# A nanobody on the acidic face of a carrier domain

The surface that our nanobody covered was largely helical and rich in acidic side chains, with exposed leucine and valine lying among the glutamates. It belonged to a carrier domain-containing protein from Streptosporangiaceae.

The target sequence: MATLDSATSVVRSAIAEVLSVPSDQVKPSASIADHQIDSLEWVEIAVIIEEKLGVQLEPSDFAGARTVADMAGILHAALATR

The starting nanobody, a VHH: QVQLQQSGGGLVQAGGSLRLSCAASGRTDSIRVMGWFRQAPGKEREFVGGIHLIADKTTYADSVRGRFTISRDDAKATVYLQMNSLKPEDTAVYYCATRVYREGGGGVERIDIWGQGTQVTVSS

Co-folded model of the target and the binder:
Amino acid sequence: MATLDSATSVVRSAIAEVLSVPSDQVKPSASIADHQIDSLEWVEIAVIIEEKLGVQLEPSDFAGARTVADMAGILHAALATR
Amino acid sequence: QVQLQQSGGGLVQAGGSLRLSCAASGRTDSIRVMGWFRQAPGKEREFVGGIHLIADKTTYADSVRGRFTISRDDAKATVYLQMNSLKPEDTAVYYCATRVYREGGGGVERIDIWGQGTQVTVSS
Repeated sequence: MATLDSATSVVRSAIAEVLSVPSDQVKPSASIADHQIDSLEWVEIAVIIEEKLGVQLEPSDFAGARTVADMAGILHAALATR
Repeated sequence: QVQLQQSGGGLVQAGGSLRLSCAASGRTDSIRVMGWFRQAPGKEREFVGGIHLIADKTTYADSVRGRFTISRDDAKATVYLQMNSLKPEDTAVYYCATRVYREGGGGVERIDIWGQGTQVTVSS
């Protein structure tokens, strides 16, 4: 079962991998908007997250998330209800 | 180099169906994702749906979910957008797009490749 820390780590690594940046540049508290992730990058990021956490995602699942920590919280809550 | 050639489209009455095609040529083994976008007159281009070609995973915008389906034919290097239950609000120019990455002297370069666009008109 994923913890909040492990969900955070998965989200950080997925974004870092797709954007080709070091994972320490994807800080949990930083604004997602600052990374300027486009629609095609989100498709790739979602696939990585789904594979690692065993969830199914649509781009709208993160519409309310402002930070990586927000995304991790959404995922952690979803995993807690399965 | 990757090139995208679109086909399909046209005029259809509300409730009807159309299938758009996006045929890739060139270095198609470098393509990982394909997206469908649309732009109505006077509006910004919006994402319609996408497919991750390695994971075979599709995603859709909420406005088209349940009505549009993305599929592929690997032998033809072609991705399709099946549009059912069409509404006048679906009238737009539809584009397919992909992204490739190229190593250059200064690092990795992102290159976005777009199809030429296909008009879809849904009359009431």

Every structure here, and every gain, loss or lack of change, was a computational estimate rather than a measurement. Residues were numbered sequentially along each chain, without an antibody numbering scheme. A script chose the mutations and built each mutant from the running best, initially the starting nanobody.

## Around the target's Leu40, Glu44 and Pro59

The first mutant combined Arg32→Ala in the binder's CDR1 with Arg110→Gln in CDR3, and was predicted to weaken binding. Arg32 had formed a salt bridge with the target's Glu44, and Arg110 with its Asp38 and Glu41. Removing positive charge from an acidic site was a plausible cause, but the mutant could not be placed reliably on the target.

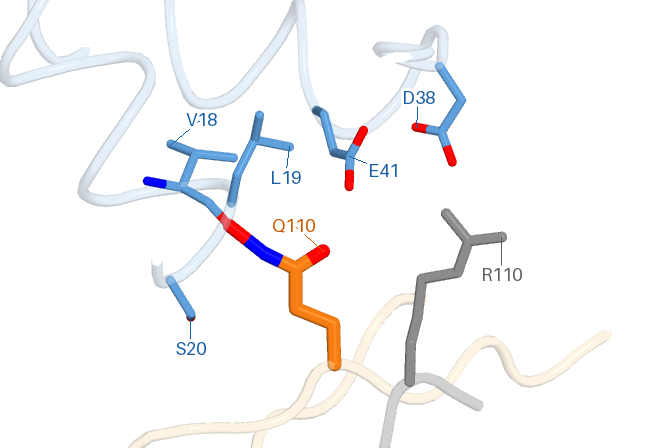
The binder's Arg110→Gln beside target Val18, Asp38 and Glu41, with the old side chain gray, the new one orange and target residues blue. Each close-up shows one of several predicted models, with close polar atoms joined by dashes; the discussion ignores those that don't recur across predictions.

Thr58→Pro, in CDR2, left predicted affinity about the same. The threonine had only grazed the target's Glu58, and the proline made no lasting contact, so there was apparently little to lose. The mutation was not kept.

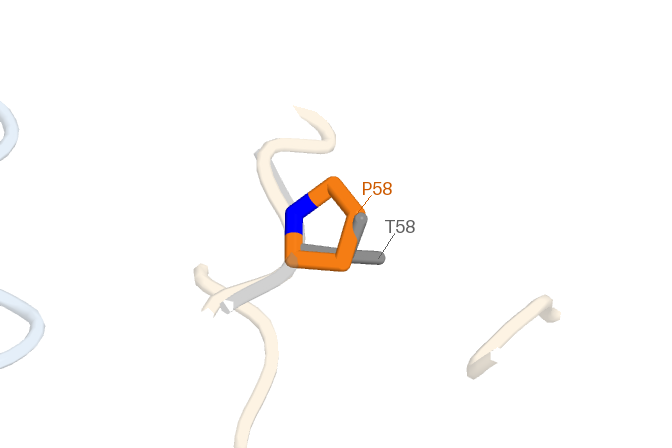
Thr58→Pro in the binder, with no target residue close enough to draw.

Arg32→Ala and Gly35→Ala in CDR1, with Ala97→Thr in CDR3, were strongly disfavored by the calculation. Besides removing the arginine that had paired with target Glu44, this mutant enlarged small residues at the edge of target Leu40. Crowding may have added to the lost charge, though there was no dependable model of the complex to show it.

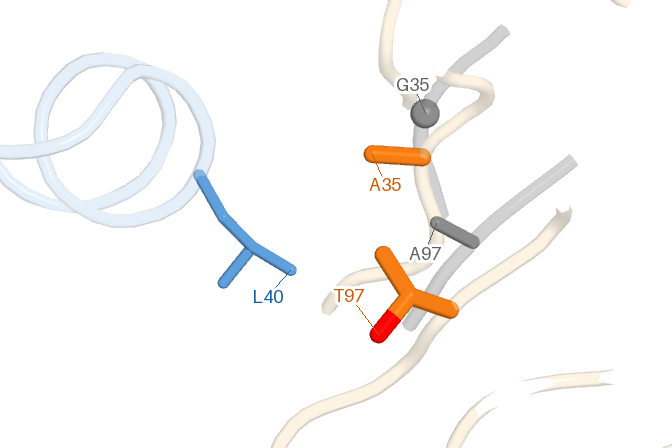
The binder's Gly35→Ala and Ala97→Thr near target Leu40.

Gly35→Asp came next, together with Ile51→Gln in CDR2, and the pair was expected to reduce affinity greatly. The original residues had lightly brushed the target's Leu40 and Val43, respectively. Polar groups are costly to bury against such hydrocarbon side chains, which offered one explanation, but the mutant's binding geometry was uncertain.

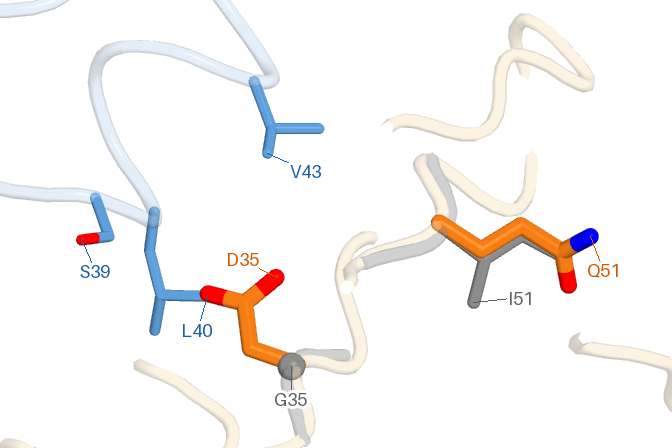
The binder's Gly35→Asp and Ile51→Gln, laid onto the earlier pose, with target Ser39, Leu40 and Val43.

With Ser30→Ile in CDR1, the calculation was essentially indifferent. Neither side chain held a contact with the target, so the added hydrophobic surface seemed to have no partner. The starting nanobody remained the running best.

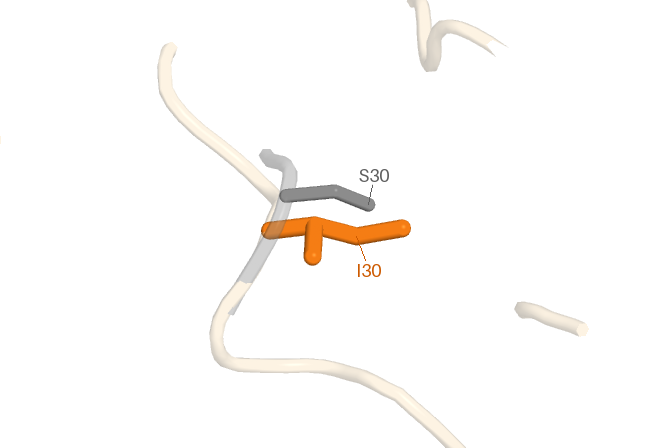
Ser30→Ile in the binder, with no target residue within drawing range.

Ala55→Gly in CDR2, joined by Arg99→Gln and Arg110→Ile in CDR3, was predicted to weaken binding severely. Ala55 had rested against target Val47, Arg99 had lain against target Leu40, and both arginines had paired with the target's Asp38 and Glu41. Packing and charge were thus stripped away together, and no trustworthy arrangement of the complex emerged.

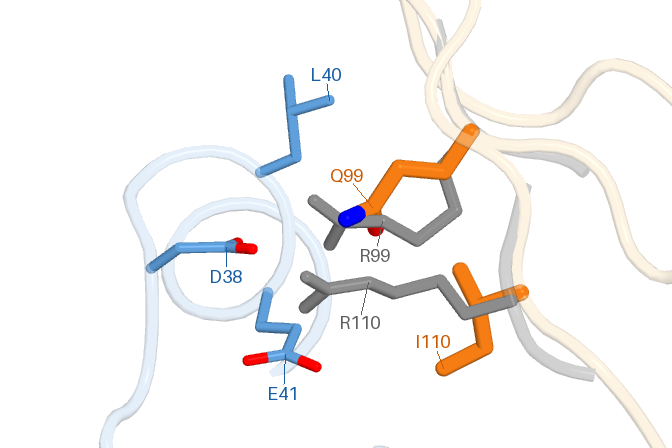
The binder's Arg99→Gln and Arg110→Ile, superimposed on the earlier pose, with target Asp38, Leu40 and Glu41.

Gly35→Arg in CDR1 with Thr59→Val in CDR2 was heavily disfavored by the calculation. The binder's Thr59 had leaned on the target's Pro59, and valine is similar in size, whereas arginine needs far more room than glycine. That made crowding near target Leu40 a reasonable suspicion, but the position of the mutant on the target was unresolved, and Gly35 was never changed alone.

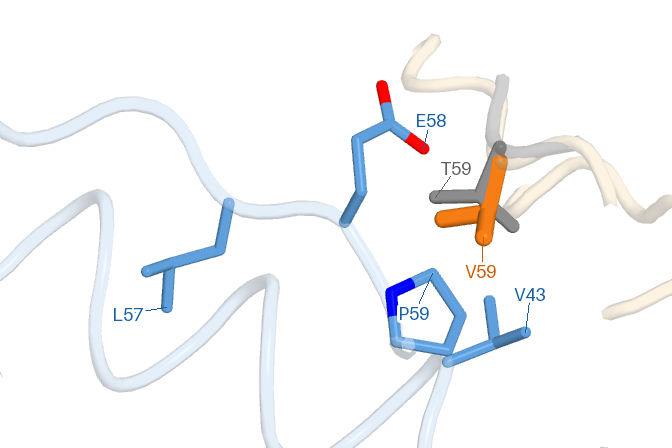
The binder's Thr59→Val, laid onto the earlier pose, with target Val43, Leu57, Glu58 and Pro59.

Val33→Gly, Thr59→Asp and Arg110→Asp, one in each CDR, were together expected to reduce affinity sharply. Val33 had nestled against the target's Leu40 and Glu44, Thr59 had met its Pro59, and Arg110 had bridged to its Asp38 and Glu41. Lost packing and repulsion between acids probably both mattered, although the new contacts could not be modelled with confidence. None of the mutations so far was carried forward.

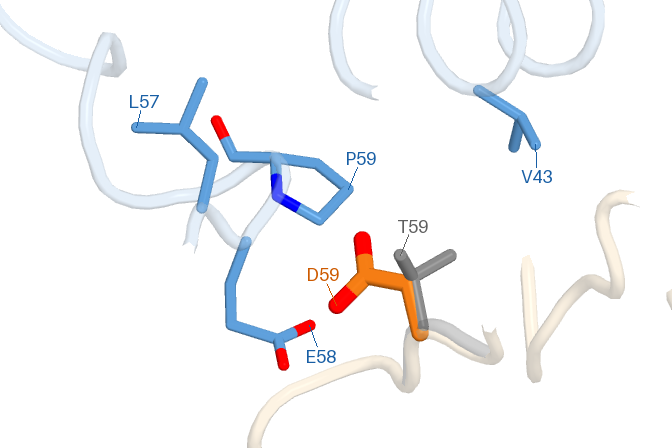
The binder's Thr59→Asp, superimposed on the earlier pose, near target Val43, Glu58 and Pro59.

## The target's acidic stretch from Asp38 to Glu51

Arg99→Ala, alone in CDR3, made little difference to predicted binding and was not kept. The arginine's salt bridges to target Asp38 and Glu41 disappeared, as did its packing against target Leu40, and the alanine merely skimmed target Glu44. The binder's Arg110 also let go of Asp38. However, the binder's Tyr101 gained hydrogen bonds to the target's Val18 backbone and Glu44, and settled against that glutamate. The rest of the loop may therefore have compensated.

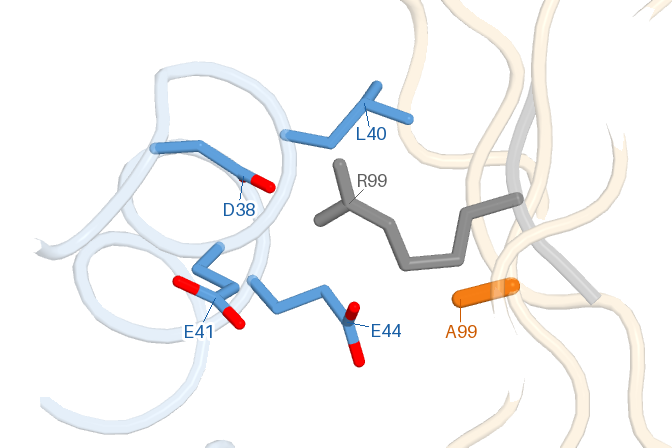
The binder's Arg99→Ala among target Asp38, Leu40, Glu41 and Glu44.

Ile54→Arg, in CDR2, was favored by the calculation, and this mutant became the running best. Neither residue made a stable contact with the target at this stage. Elsewhere, binder Tyr101 gained a hydrogen bond to target Glu44, while binder Arg99 lost its packing against target Leu40 and binder Arg110 its bridge to target Asp38. These contacts did not clearly explain the gain, though longer-range attraction to an acidic surface may have helped.

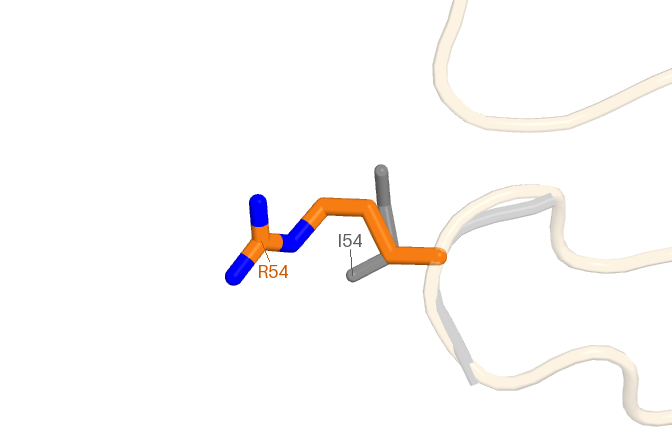
Ile54→Arg in the binder, with no target residue near enough to appear.

On that background, Arg32→His in CDR1 and Arg99→Lys in CDR3 were predicted to strengthen binding, and both were carried forward. His32 gave up the salt bridge to target Glu44 and retained only a glancing contact. Lys99 preserved the bridges to the target's Asp38 and Glu41 while also fitting against its Leu40 and Glu41. In the framework, binder Arg65 stopped resting on target Glu58. Lysine's slimmer tip may have suited this spot, but the two mutations were not tested apart.

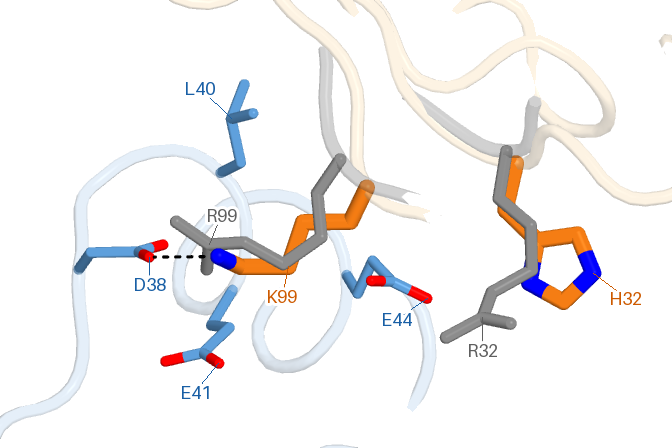
The binder's Arg99→Lys and Arg32→His with target Asp38, Leu40, Glu41 and Glu44.

Thr28→Ile in CDR1, Asp56→Gly in CDR2 and Asp112→Thr in CDR3 were together expected to enhance affinity, and all three entered the running best. Binder positions 28 and 56 had no persistent target contact before or after. Asp112, however, had held a negative charge close to target Asp38, where threonine now made a faint, neutral contact. Relief of repulsion was a likely contributor, though no mutant isolated it.

The surrounding interface shifted too. The binder's Lys57 and Lys99 gained packing against the target's Ala46 and Asp38, respectively, and binder Tyr101 traded its hydrogen bond to target Glu44 for one to the backbone of target Glu17. Packing was lost between binder Phe37 and target Ser39, and between binder His52 and target Glu44.

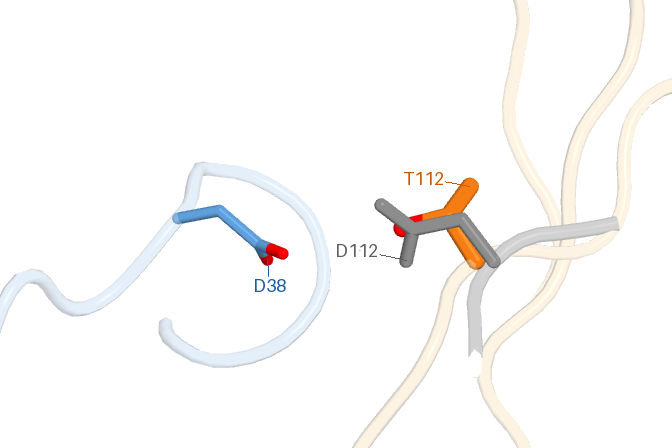
The binder's Asp112→Thr next to target Asp38.

## CDR3 between the target's Val18 and Glu44

Arg110→Gly was predicted to weaken binding and was set aside. In the running best, this CDR3 arginine now donated a hydrogen bond to the target's Val18 backbone and formed a salt bridge with its Glu44. Glycine did neither. Binder Tyr101 also lost its hold on target Glu17, Val18 and Ser20, bonding to Glu44 instead, which suggested that the arginine helped organize the loop.

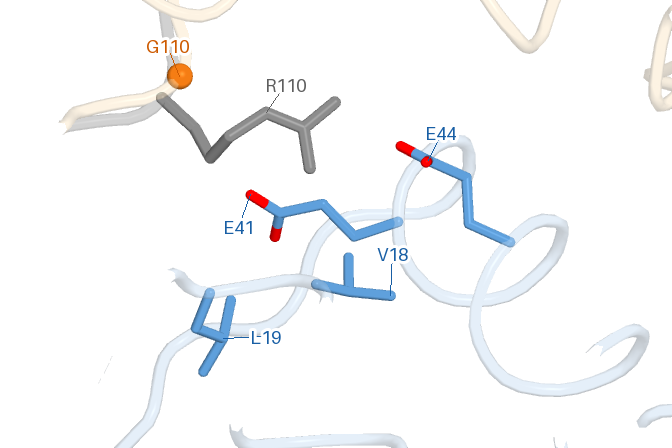
The binder's Arg110→Gly with target Val18, Leu19, Glu41 and Glu44.

His32→Lys and Met34→Trp in CDR1, with Lys99→Asn in CDR3, were disfavored by the calculation. Binder positions 32 and 34 stayed in marginal contact with target Glu44 and Leu40. Asn99 still lay against that leucine, but offered a hydrogen bond to target Asp38 in place of salt bridges to Asp38 and Glu41. Among other shifts, binder Tyr101 lost its bonds to the target backbone. Weaker charge pairing might have contributed, although alanine had been tolerated at position 99 earlier and the CDR1 mutations could have shared the cost.

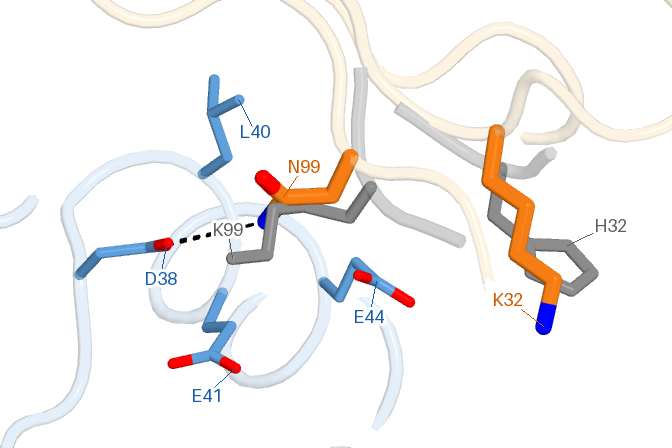
The binder's Lys99→Asn and His32→Lys beside target Asp38, Leu40, Glu41 and Glu44.

Thr98→Ile, in CDR3, was expected to reduce affinity, leaving the running best unchanged. Both side chains scarcely reached target Leu40, so the effect seemed indirect. Binder Tyr101 lost its contacts with the target's Glu17 backbone and Ser20, and binder Arg110 lost its bond to the target's Val18 backbone. New contacts from the binder's His32 and His52 to target Glu44 apparently did not make up for this.

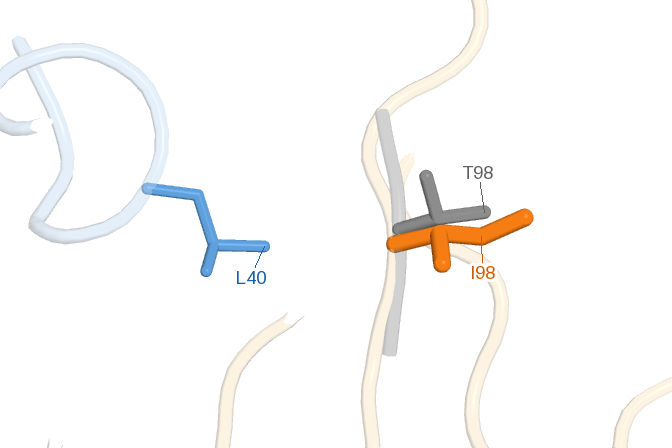
The binder's Thr98→Ile near target Leu40.

Lys99→Tyr was strongly disfavored by the calculation. The tyrosine still lay against the target's Leu40 and Glu41 and hydrogen-bonded to its Asp38, but the salt bridges were gone. Binder Thr59 moved from target Pro59 to Val43, and binder Tyr101 lost its bond to target Glu17, although binder Arg110 gained a bridge to target Glu41. Since alanine had been neutral in the starting nanobody, lost charge was probably only part of the story, and the bulky ring may have disturbed the fit.

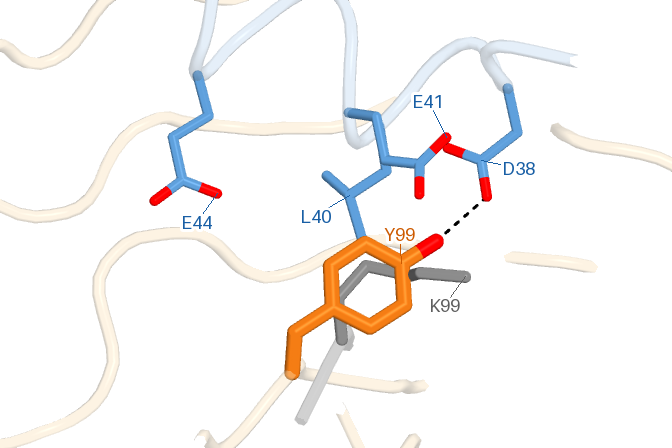
The binder's Lys99→Tyr among target Asp38, Leu40, Glu41 and Glu44.

Arg110→Phe was predicted to weaken binding greatly and was also discarded. The ring found a hydrophobic partner in target Leu19, but could not replace the hydrogen bond to the target's Val18 backbone or the salt bridge to its Glu44. Binder Tyr101 again lost its bonds to the target backbone, even as the binder's His32 and His52 gained contacts with Glu44. Taken with the glycine result, this suggested that the site needed arginine's charged, hydrogen-bonding tip more than it needed bulk.

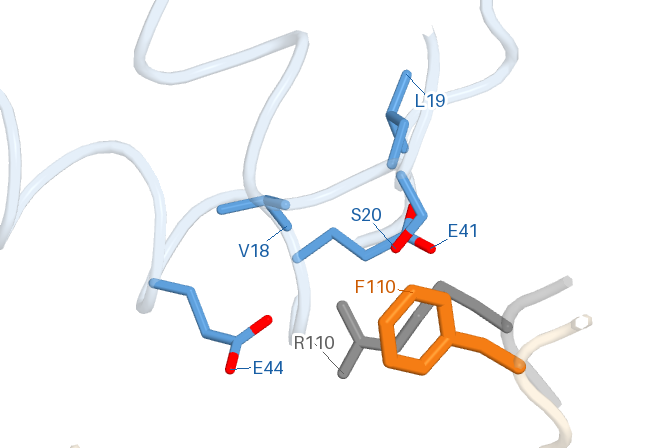
The binder's Arg110→Phe with target Val18, Leu19, Ser20, Glu41 and Glu44.

Arg54→Lys in CDR2, with Ala97→Gly and Arg110→Gly in CDR3, was expected to reduce affinity by a wide margin. By now Arg54 had a salt bridge to target Glu51, which lysine did not maintain. Binder position 97 remained at the fringe of target Leu40, while Gly110 again gave up target Val18 and Glu44, and binder Tyr101 withdrew from target Glu17, Val18 and Ser20. The loss exceeded that of Arg110→Gly alone, implying an added cost from one or both of the other mutations.

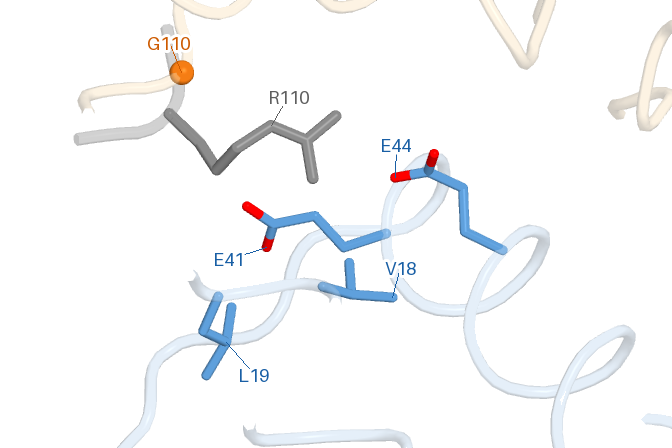
The binder's Arg110→Gly, one of this mutant's mutations, near target Val18, Leu19, Glu41 and Glu44.

## The whole interface

The best design overall carried Thr28→Ile, Arg32→His, Ile54→Arg, Asp56→Gly, Arg99→Lys and Asp112→Thr. The calculation strongly favored it over the starting nanobody, and its interface was predicted with confidence.

Its sequence: QVQLQQSGGGLVQAGGSLRLSCAASGRIDSIHVMGWFRQAPGKEREFVGGIHLRAGKTTYADSVRGRFTISRDDAKATVYLQMNSLKPEDTAVYYCATKVYREGGGGVERITIWGQGTQVTVSS

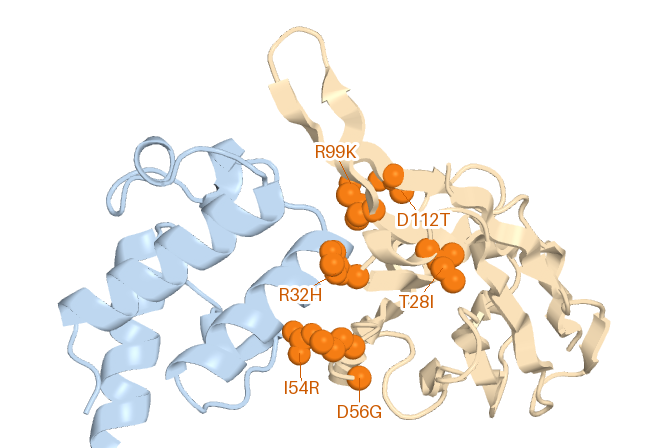
The whole final complex, with the target pale blue, the binder pale orange and the side chains that differ from the start as orange spheres.

So what did this target want from a binder? The predictions favored a compact, mostly hydrophobic center. The binder's Val33 and Phe37 covered target Leu40, its His52 and Ala55 met target Val47, its Phe47 lay against target Ser39, and its Thr59 against target Pro59.

Around that center, they favored long, positively charged side chains on the binder: Lys99 for target Asp38 and Glu41, Arg110 for target Glu44, Lys57 for target Glu50, and Arg54 for target Glu51. They also favored hydrogen-bond donors that reached the target backbone, with binder Tyr101 engaging Glu17 and Val18, and binder Arg110 sharing Val18.

The predictions argued against replacing the binder's Arg110, putting an aromatic ring at its position 99, or placing isoleucine at 98. Less firmly, because the evidence came from combined mutations, they favored keeping the binder's Gly35 small and avoiding acidic side chains opposite this already acidic surface.